Questions at a Lysine-Edged Helical Site

The most distinctive residue of this site is a lysine on a target helix, a positive charge beside a largely greasy groove. The target is a DUF3572 domain-containing protein from Alphaproteobacteria. Every structure and outcome below is computed, and no measured affinity stands behind any of them.

Target sequence: MKIAQDYAELIAVKAVQYLAQNPEALGGFLAYAGVGPADLKTAISSPDFLAGTLDYMMMDESVLLDFAKSMELSPQDIVKARLCFPGADGEFVCVP

Starting binder sequence: LSARAREALRELMPELFVSVSTGLTRQIARNKEMLAKGTGGSPEDIRAEIARLKRDHAEHKVEFAKPQ

Modelled complex:
Amino acid sequence: MKIAQDYAELIAVKAVQYLAQNPEALGGFLAYAGVGPADLKTAISSPDFLAGTLDYMMMDESVLLDFAKSMELSPQDIVKARLCFPGADGEFVCVP
Amino acid sequence: LSARAREALRELMPELFVSVSTGLTRQIARNKEMLAKGTGGSPEDIRAEIARLKRDHAEHKVEFAKPQ
């Protein structure tokens, strides 16, 4: 199944929202991404930041499964959404 | 960003502010507890971490208070 670019962007924003529900999880991601509290407001709309959010979630299978469930998506749909962002392998699945 | 993504981001911003502020407050509280109990390493290092966290928290509040 192909994922539209705009839907992939929505999924990534929802992933940030998912992490934000647990302040410690969000803090862990920000440390991982090298984004300080003062930089977050400008960084949040960056494609690199949003892609990093998806990458971070994919590192923890339980987090990935919970997020996918909350979106009524499969984990594979989250992986496909990541392919719409910079640094992805297999860009061919994203529909402009 | 698409229009849908931008709207979702706008709705997220208050939640994001609260989440980061809460996380920093909890980290400060844990470090203060470690200092009081004499656990978690050198007291000097723990005090330095508390100062850093307080500075980050203050900067976070200032940045999110700016318009747009």

The lysine is target Lys41. Around it lie target Val13, Val16, Leu26, Pro37, Leu40 and Ile44, with the acids Asp6, Glu9 and Glu24 toward the edges. The binder is a 68-residue minibinder. Its helix 1 supplies Leu9, Leu16 and Arg30, while helix 2 and the tail after it approach Lys41. Each variant is compared with the reference, the best design so far, which at first is the starting design.

1. What happens with Ser2→Gly + Leu9→Val, one change in the binder's first loop and one in helix 1?
Result: The modelled interaction is essentially unchanged, and the reference stays. Gly2 keeps its backbone hydrogen bond to target Glu9 but loses the serine's contact with Asp6. Leu9 rests on Ile44 and Ser45; Val9 meets Val13 and Ile44. Valine is smaller but still greasy, which may be why little is lost.

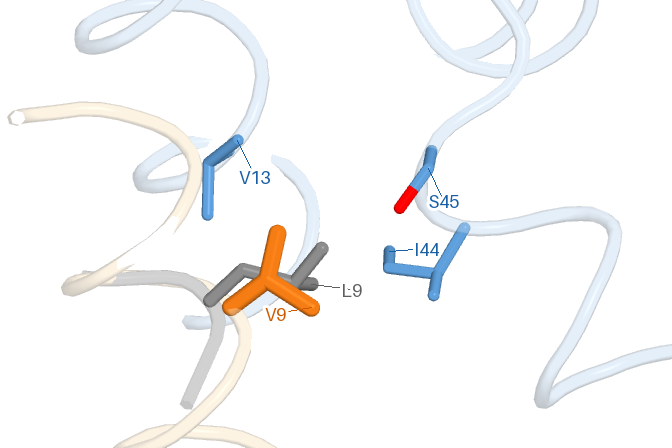
Binder Leu9→Val near target Val13, Ile44 and Ser45; the old side chain is gray, the new one orange and the target's residues blue. Dashes in these pictures mark polar contacts in a single prediction; the description keeps to bonds found in a majority of the models.

2. Can helix 1 take Met13→Glu while helix 2 takes Asp56→Met?
Result: The calculation sees no real difference, so the reference is kept. Met13 lies against target Lys41, whereas Glu13 only grazes it. Both Asp56 and Met56 touch Pro37. Elsewhere, Leu16 loses Leu26 and Glu63 loses its backbone hydrogen bond to Lys41, while Arg4 gains Leu10 and Leu9 gains Val13. These shifts may simply offset one another.

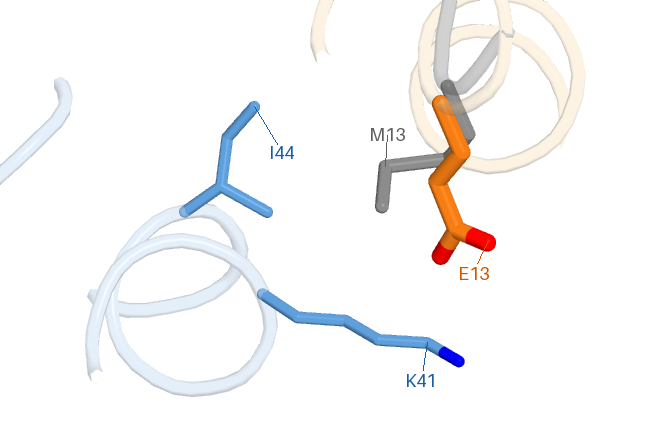
Binder Met13→Glu, drawn with target Lys41 and Ile44.

3. What does Glu15→Ala + Asp56→Glu do, with one change in each helix?
Result: Again the prediction is level, and the reference does not move. Glu15 has a hydrogen bond to target Gln17 that Ala15 cannot make. Glu56 touches Pro37 just as Asp56 does, and Leu9 picks up Val13. The lost hydrogen bond is perhaps worth little here.

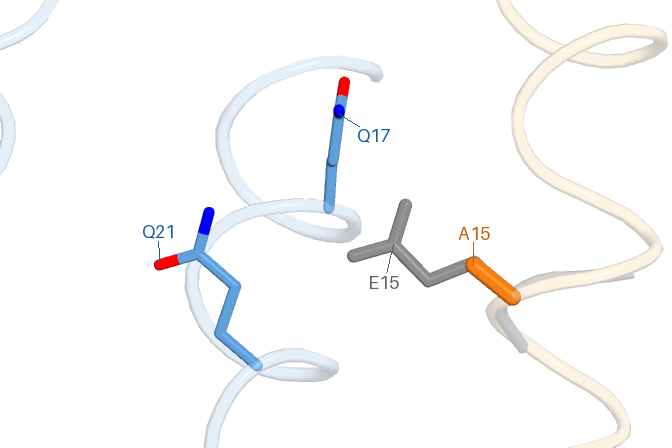
Binder Glu15→Ala, drawn with target Gln17 and Gln21.

4. How does Glu15→Ala fare beside its helix 1 neighbor, in Glu15→Ala + Leu16→Ile?
Result: The modelled interaction gets stronger, and this variant becomes the reference. Leu16 packs against target Leu26, Leu40 and Ile44; Ile16 gives up Leu26 for Val16 and keeps the other two. Ala15 again loses the bond to Gln17. Isoleucine's branched shape may suit the groove, but the two changes are not separated.

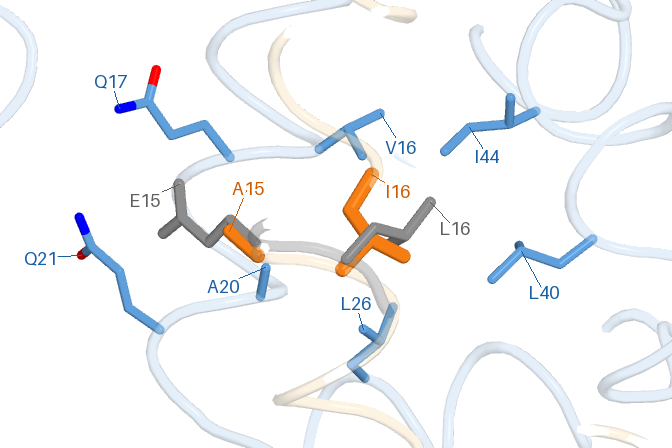
Binder Leu16→Ile and Glu15→Ala, with target Val16, Gln17, Ala20, Gln21, Leu26, Leu40 and Ile44.

5. What if two helix 1 leucines are exchanged for other greasy residues, Leu12→Met + Leu24→Ile?
Result: This pair is disfavored by the calculation and is not carried forward. Yet Met12 keeps the leucine's contact with target Gln17 and adds Val13, while Ile24 reaches Pro37, which Leu24 does not steadily touch in this reference. The contacts do not explain the loss.

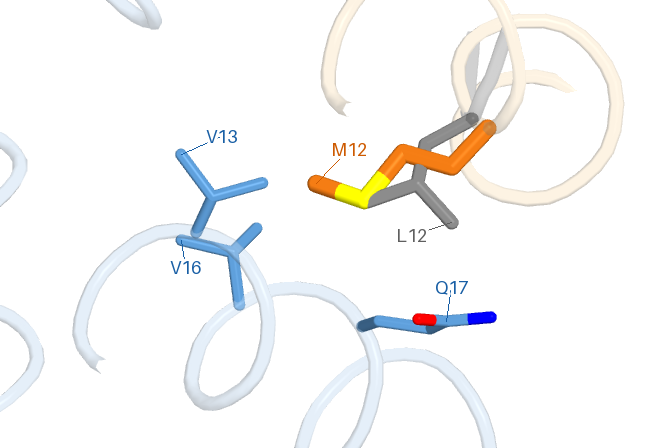
Binder Leu12→Met, with target Val13, Val16 and Gln17.

6. Does the groove accept a large aromatic, in Ile16→Trp + Lys66→Glu, the second change lying in the tail?
Result: The modelled interaction gets much weaker, and the reference stands. Trp16 touches more of the target than Ile16 does: it keeps Val16, Leu40 and Ile44 and adds Leu19, Ala20, Leu26 and Phe49. Glu66 loses a slight contact with Lys41. A side chain this large may cost more to fit than its contacts repay.

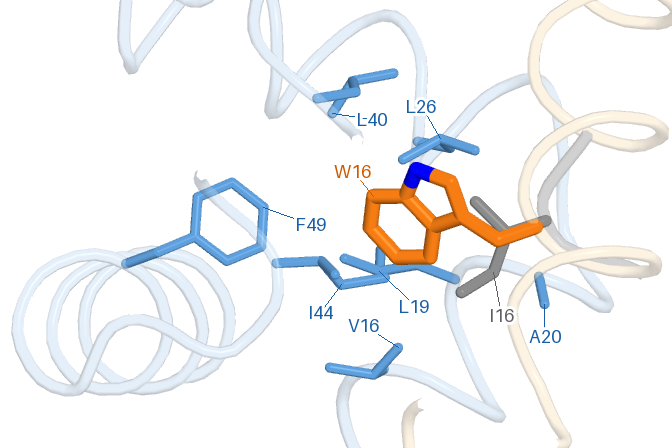
Binder Ile16→Trp, with target Val16, Leu19, Ala20, Leu26, Leu40, Ile44 and Phe49.

7. What follows from Val62→Glu + Phe64→Trp, both in helix 2?
Result: Favored by the calculation, this variant is the new reference. Phe64 only brushes target Lys41, while Trp64 packs firmly against it. Position 62 touches nothing before or after. Met13 loses Lys41, but Glu63 gains contact with it. Tryptophan's broad aromatic face probably covers the lysine better, although Glu62 could contribute indirectly.

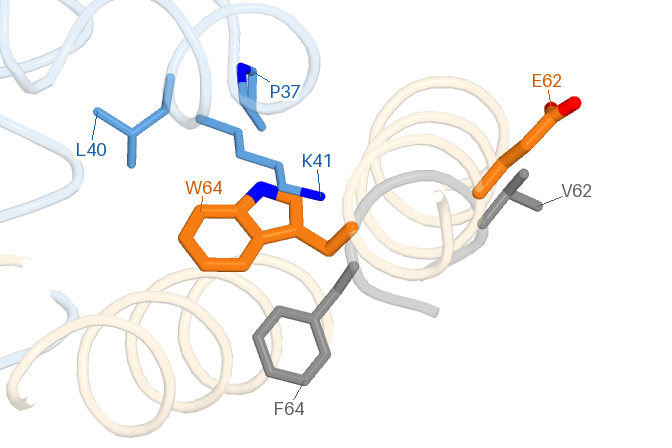
Binder Phe64→Trp and Val62→Glu, with target Pro37, Leu40 and Lys41.

8. What do two changes of charge do, Ser2→Asp in the first loop + Arg30→Ala in helix 1?
Result: A large loss is predicted, so the reference is retained. Ser2 holds target Glu9 through both its backbone and its side chain. Asp2 keeps only the backbone bond and sits close to Asp6, a like charge. Ala30 loses the arginine's salt bridge with Glu24. Both changes make the charge pairing worse, which plausibly explains the drop, though not each one's share.

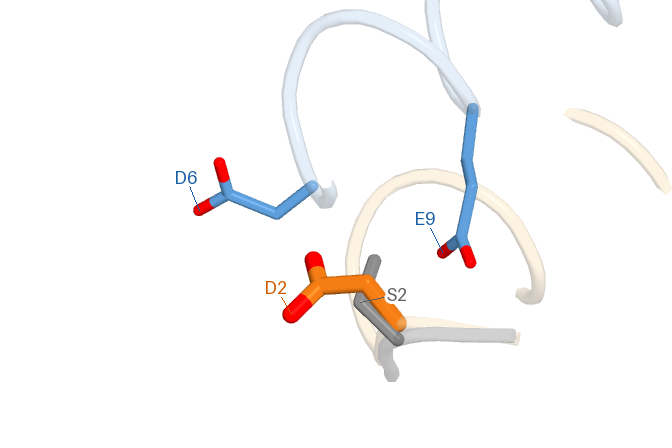
Binder Ser2→Asp beside target Asp6 and Glu9.

9. Can helix 2 make do with two small polar residues, His60→Ser + Glu63→Ser?
Result: The modelled interaction gets weaker, and the change is dropped. Ser60 still touches target Pro37. Ser63 keeps the backbone hydrogen bond to Lys41 and adds a side-chain bond to the backbone of Ala38, but loses the glutamate's packing on Lys41. Removing a negative charge beside that lysine may be part of the cost.

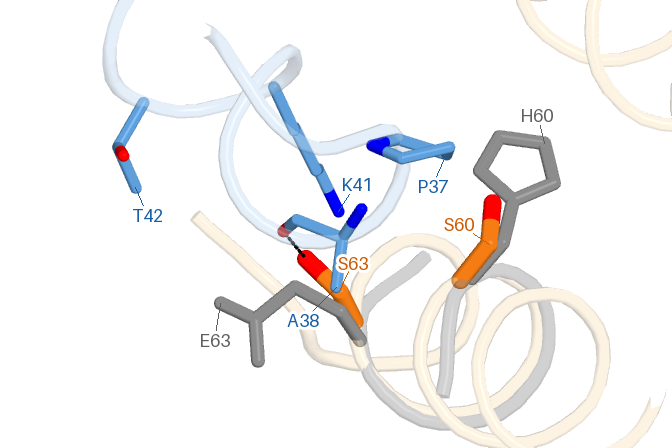
Binder Glu63→Ser and His60→Ser, with target Pro37, Ala38, Lys41 and Thr42.

10. How much hangs on the binder's first residue, in Leu1→Lys + Arg26→Ile, the latter in helix 1?
Result: No meaningful shift is predicted, and the reference remains. Leu1 packs on target Glu9, Ser45 and Leu50, while Lys1 merely grazes Glu9. Arg26 has a faint contact with Pro23, and Ile26 an equally faint one with Glu24. Why losing the leucine's contacts costs so little is not clear from the model.

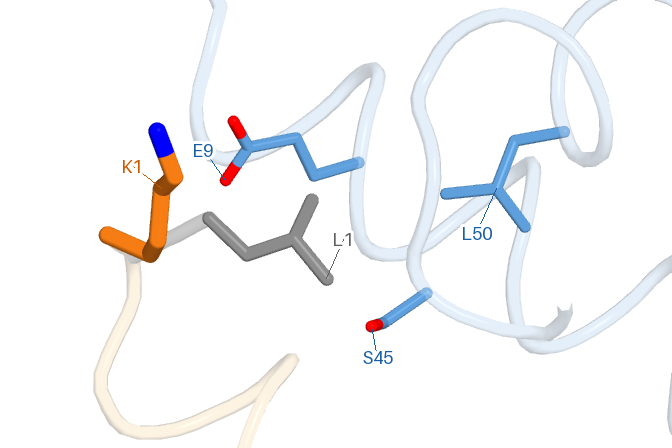
Binder Leu1→Lys, with target Glu9, Ser45 and Leu50.

11. Does an added charge make up for a trimmed side chain in helix 1, with Ala5→Lys + Leu9→Ala?
Result: Strongly disfavored, this variant leaves the reference in place. Lys5 forms a salt bridge with target Glu9 and also touches Leu10. Ala9, however, barely meets Val13, where Leu9 packs on Val13, Ile44 and Ser45. Leu1 also shifts away from Glu9, Ser45 and Leu50. The lost greasy bulk at position 9 is a likely cost, though Lys5 may share the blame.

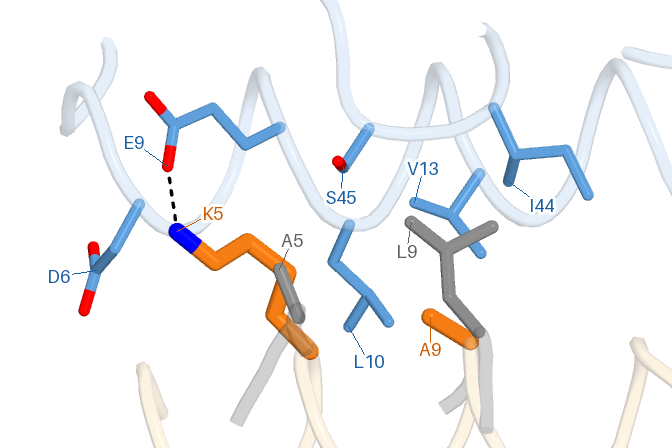
Binder Ala5→Lys and Leu9→Ala, with target Asp6, Glu9, Leu10, Val13, Ile44 and Ser45.

12. What do two methionines bring, Ser19→Met in helix 1 + Glu63→Met in helix 2?
Result: The predicted interaction falls sharply, and the reference holds. Ser19's side chain hydrogen-bonds to the backbone of target Ala20. Met19 loses that bond while spreading over Ala20, Asn22 and Pro23. Met63 keeps the backbone bond to Lys41 and its packing there, and adds Ala38. Swapping a small polar residue for a bulky greasy one at 19 may hurt, but the pair hides each share.

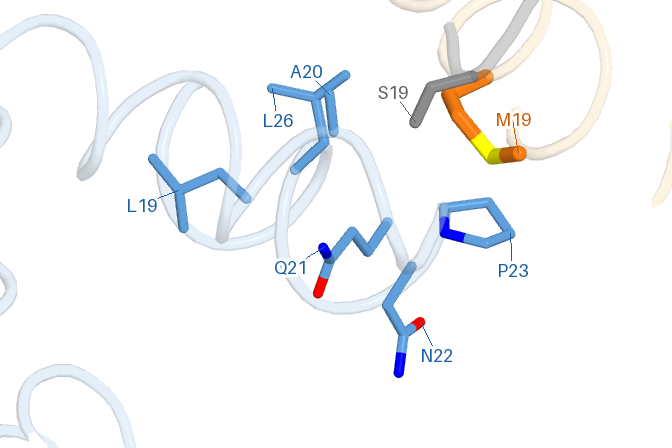
Binder Ser19→Met, with target Leu19, Ala20, Gln21, Asn22, Pro23 and Leu26.

13. Would an aromatic work at position 9, in Leu9→Tyr + Glu63→Gln, one change per helix?
Result: The calculation marks this variant down heavily; the reference is unchanged. Tyr9 keeps the leucine's contacts with target Val13, Ile44 and Ser45, adds Leu50 and hydrogen-bonds to the backbone of Ile44. Gln63 keeps the glutamate's contacts with Lys41 but not its charge. Meanwhile Leu1 loses Leu50 and Arg4 loses Leu10. Tyrosine's larger size may disturb its neighbors.

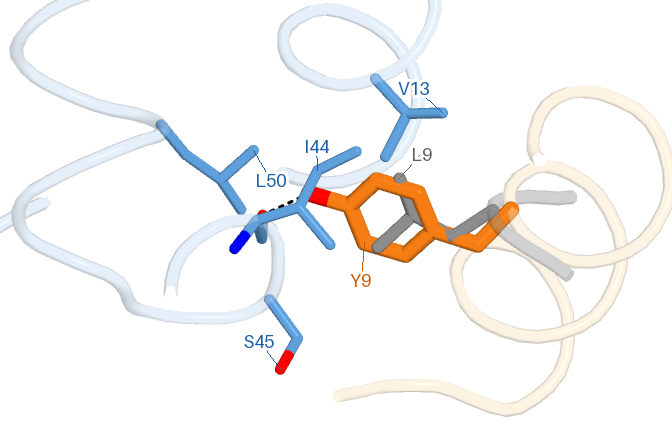
Binder Leu9→Tyr, with target Val13, Ile44, Ser45 and Leu50.

14. What comes of Ser2→His in the first loop + Met13→Gln in helix 1?
Result: Weaker, says the model, and neither change is kept. His2 retains both hydrogen bonds to target Glu9 and adds contacts with Gln5 and Asp6. Gln13 loses the methionine's packing on Ile44. Arg4, Val20 and Glu63 each lose a contact as well. A polar side chain is a poorer partner for isoleucine, which may account for some of the loss.

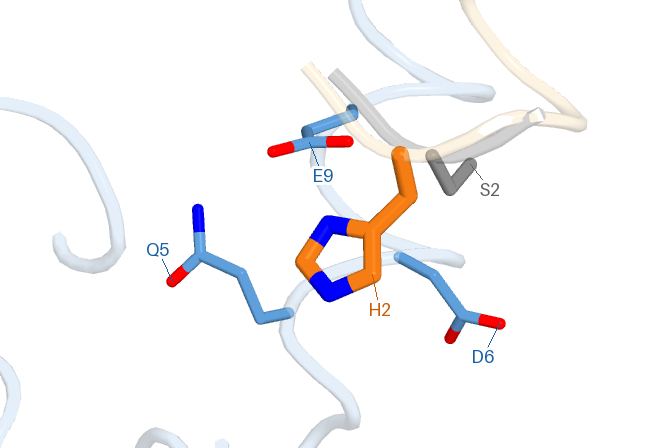
Binder Ser2→His, with target Gln5, Asp6 and Glu9.

15. How does the tail respond to proline, in Arg26→Asn + Lys66→Pro?
Result: A much weaker interaction is predicted, so the reference carries on. Lys66 has a backbone hydrogen bond to target Lys41, and Pro66 has no steady contact at all. Arg26 and Asn26 each make only a faint contact, with Pro23 and Glu24 respectively. Losing the backbone bond is a plausible cause, but the pair does not prove it.

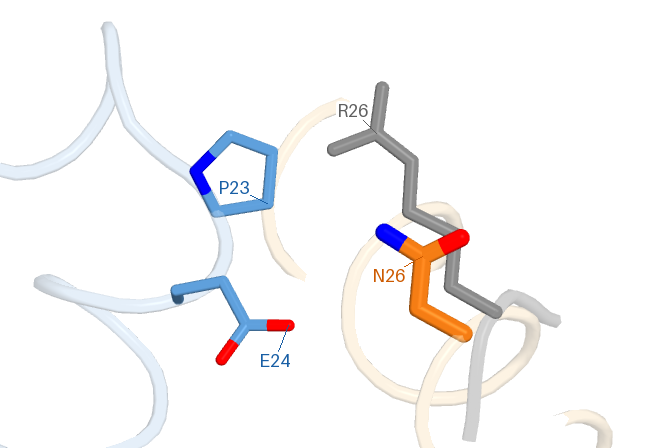
Binder Arg26→Asn, with target Pro23 and Glu24.

16. What does helix 2 gain or lose with Asp45→Ala + His60→Phe?
Result: The modelled interaction gets stronger, and this variant takes over as the reference. His60 and Phe60 both pack on target Pro37; position 45 of the binder touches nothing either way. Trp64 gains a backbone hydrogen bond to Lys41, while Glu63 loses its own. A greasier ring probably suits proline better, though Ala45 may help indirectly.

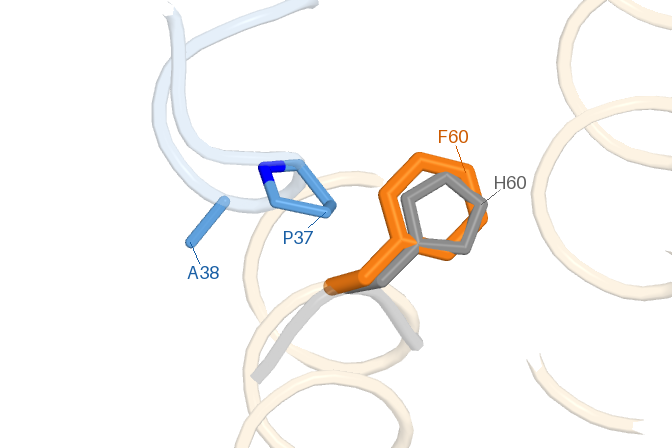
Binder His60→Phe, with target Pro37 and Ala38.

17. Can helix 1 accept Arg4→His + Gly23→Thr?
Result: The calculation strongly disfavors the pair, and the reference stays put. His4 still packs on target Leu10, as Arg4 does. Thr23 even adds contact with Pro23 and a side-chain hydrogen bond to its backbone, where Gly23 only grazes it. Nothing in these contacts accounts for so large a loss.

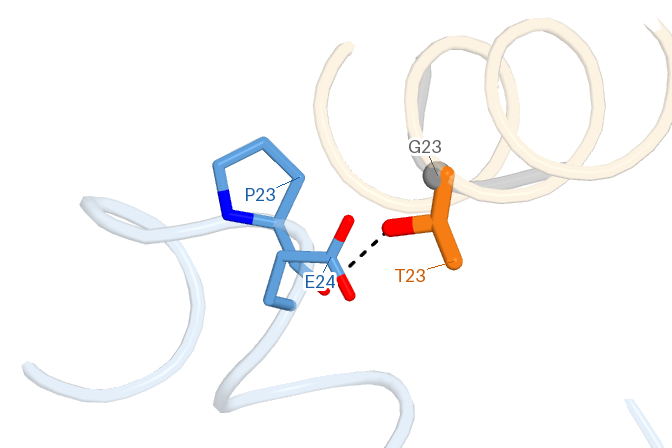
Binder Gly23→Thr, with target Pro23 and Glu24.

18. What about Ser2→Lys in the first loop + Val20→Trp in helix 1?
Result: Predicted binding drops steeply, and the reference is not replaced. Lys2 gains a salt bridge with target Asp6 and keeps its backbone bond to Glu9. Trp20 leaves Leu26 for Leu30, Gly36, Pro37 and Leu40. In turn Leu24 loses Pro37 and Trp64 loses Leu40. The tryptophan's bulk may be displacing useful neighbors.

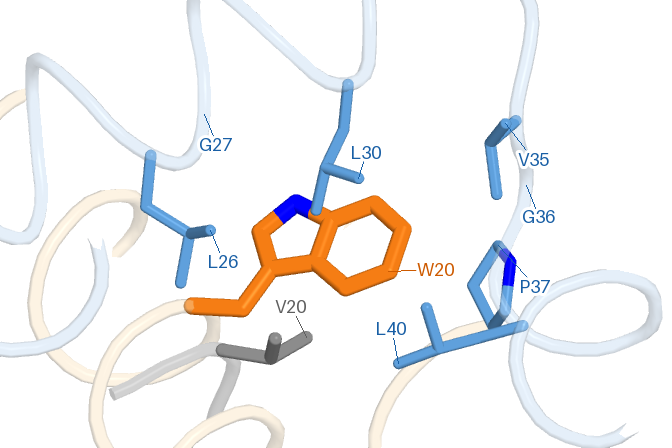
Binder Val20→Trp, with target Leu26, Gly27, Leu30, Val35, Gly36, Pro37 and Leu40.

The best design overall is therefore the reference set by Asp45→Ala + His60→Phe, which also carries Glu15→Ala, Leu16→Ile, Val62→Glu and Phe64→Trp. Its modelled interaction is much stronger than the starting design's.

Final binder sequence: LSARAREALRELMPAIFVSVSTGLTRQIARNKEMLAKGTGGSPEAIRAEIARLKRDHAEFKEEWAKPQ

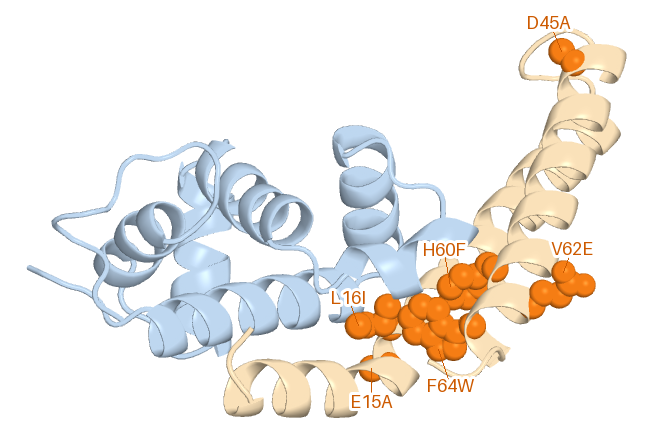
The whole final complex, target pale blue and binder pale orange, with the side chains that differ from the start as orange spheres.

What does this target want from a binder? The predictions favor medium-sized greasy side chains from helix 1. Leucine serves at position 9, where valine is tolerated but alanine and tyrosine appear in strongly disfavored pairs. Isoleucine serves at 16 and valine at 20, and tryptophan at either place comes with a large loss. Aromatics look better on helix 2, with Phe60 against target Pro37 and Trp64 against Lys41.

At the edges, the predictions favor a small residue at position 2: serine or glycine holds up, while aspartate, histidine and lysine all appear in weaker variants. Ser19 and Arg30, which bond to target Ala20 and Glu24, are best kept, though each was changed only once and in company. The same caution applies to Glu63, whose three replacements all coincide with losses, and to Lys66, where glutamate and proline do too. Positions 1 and 15 seem more forgiving.

The main things to avoid are oversized side chains in the groove, negative charge near Asp6, and counting contacts as if more were always better. Since every variant pairs two changes, these remain leanings rather than proofs.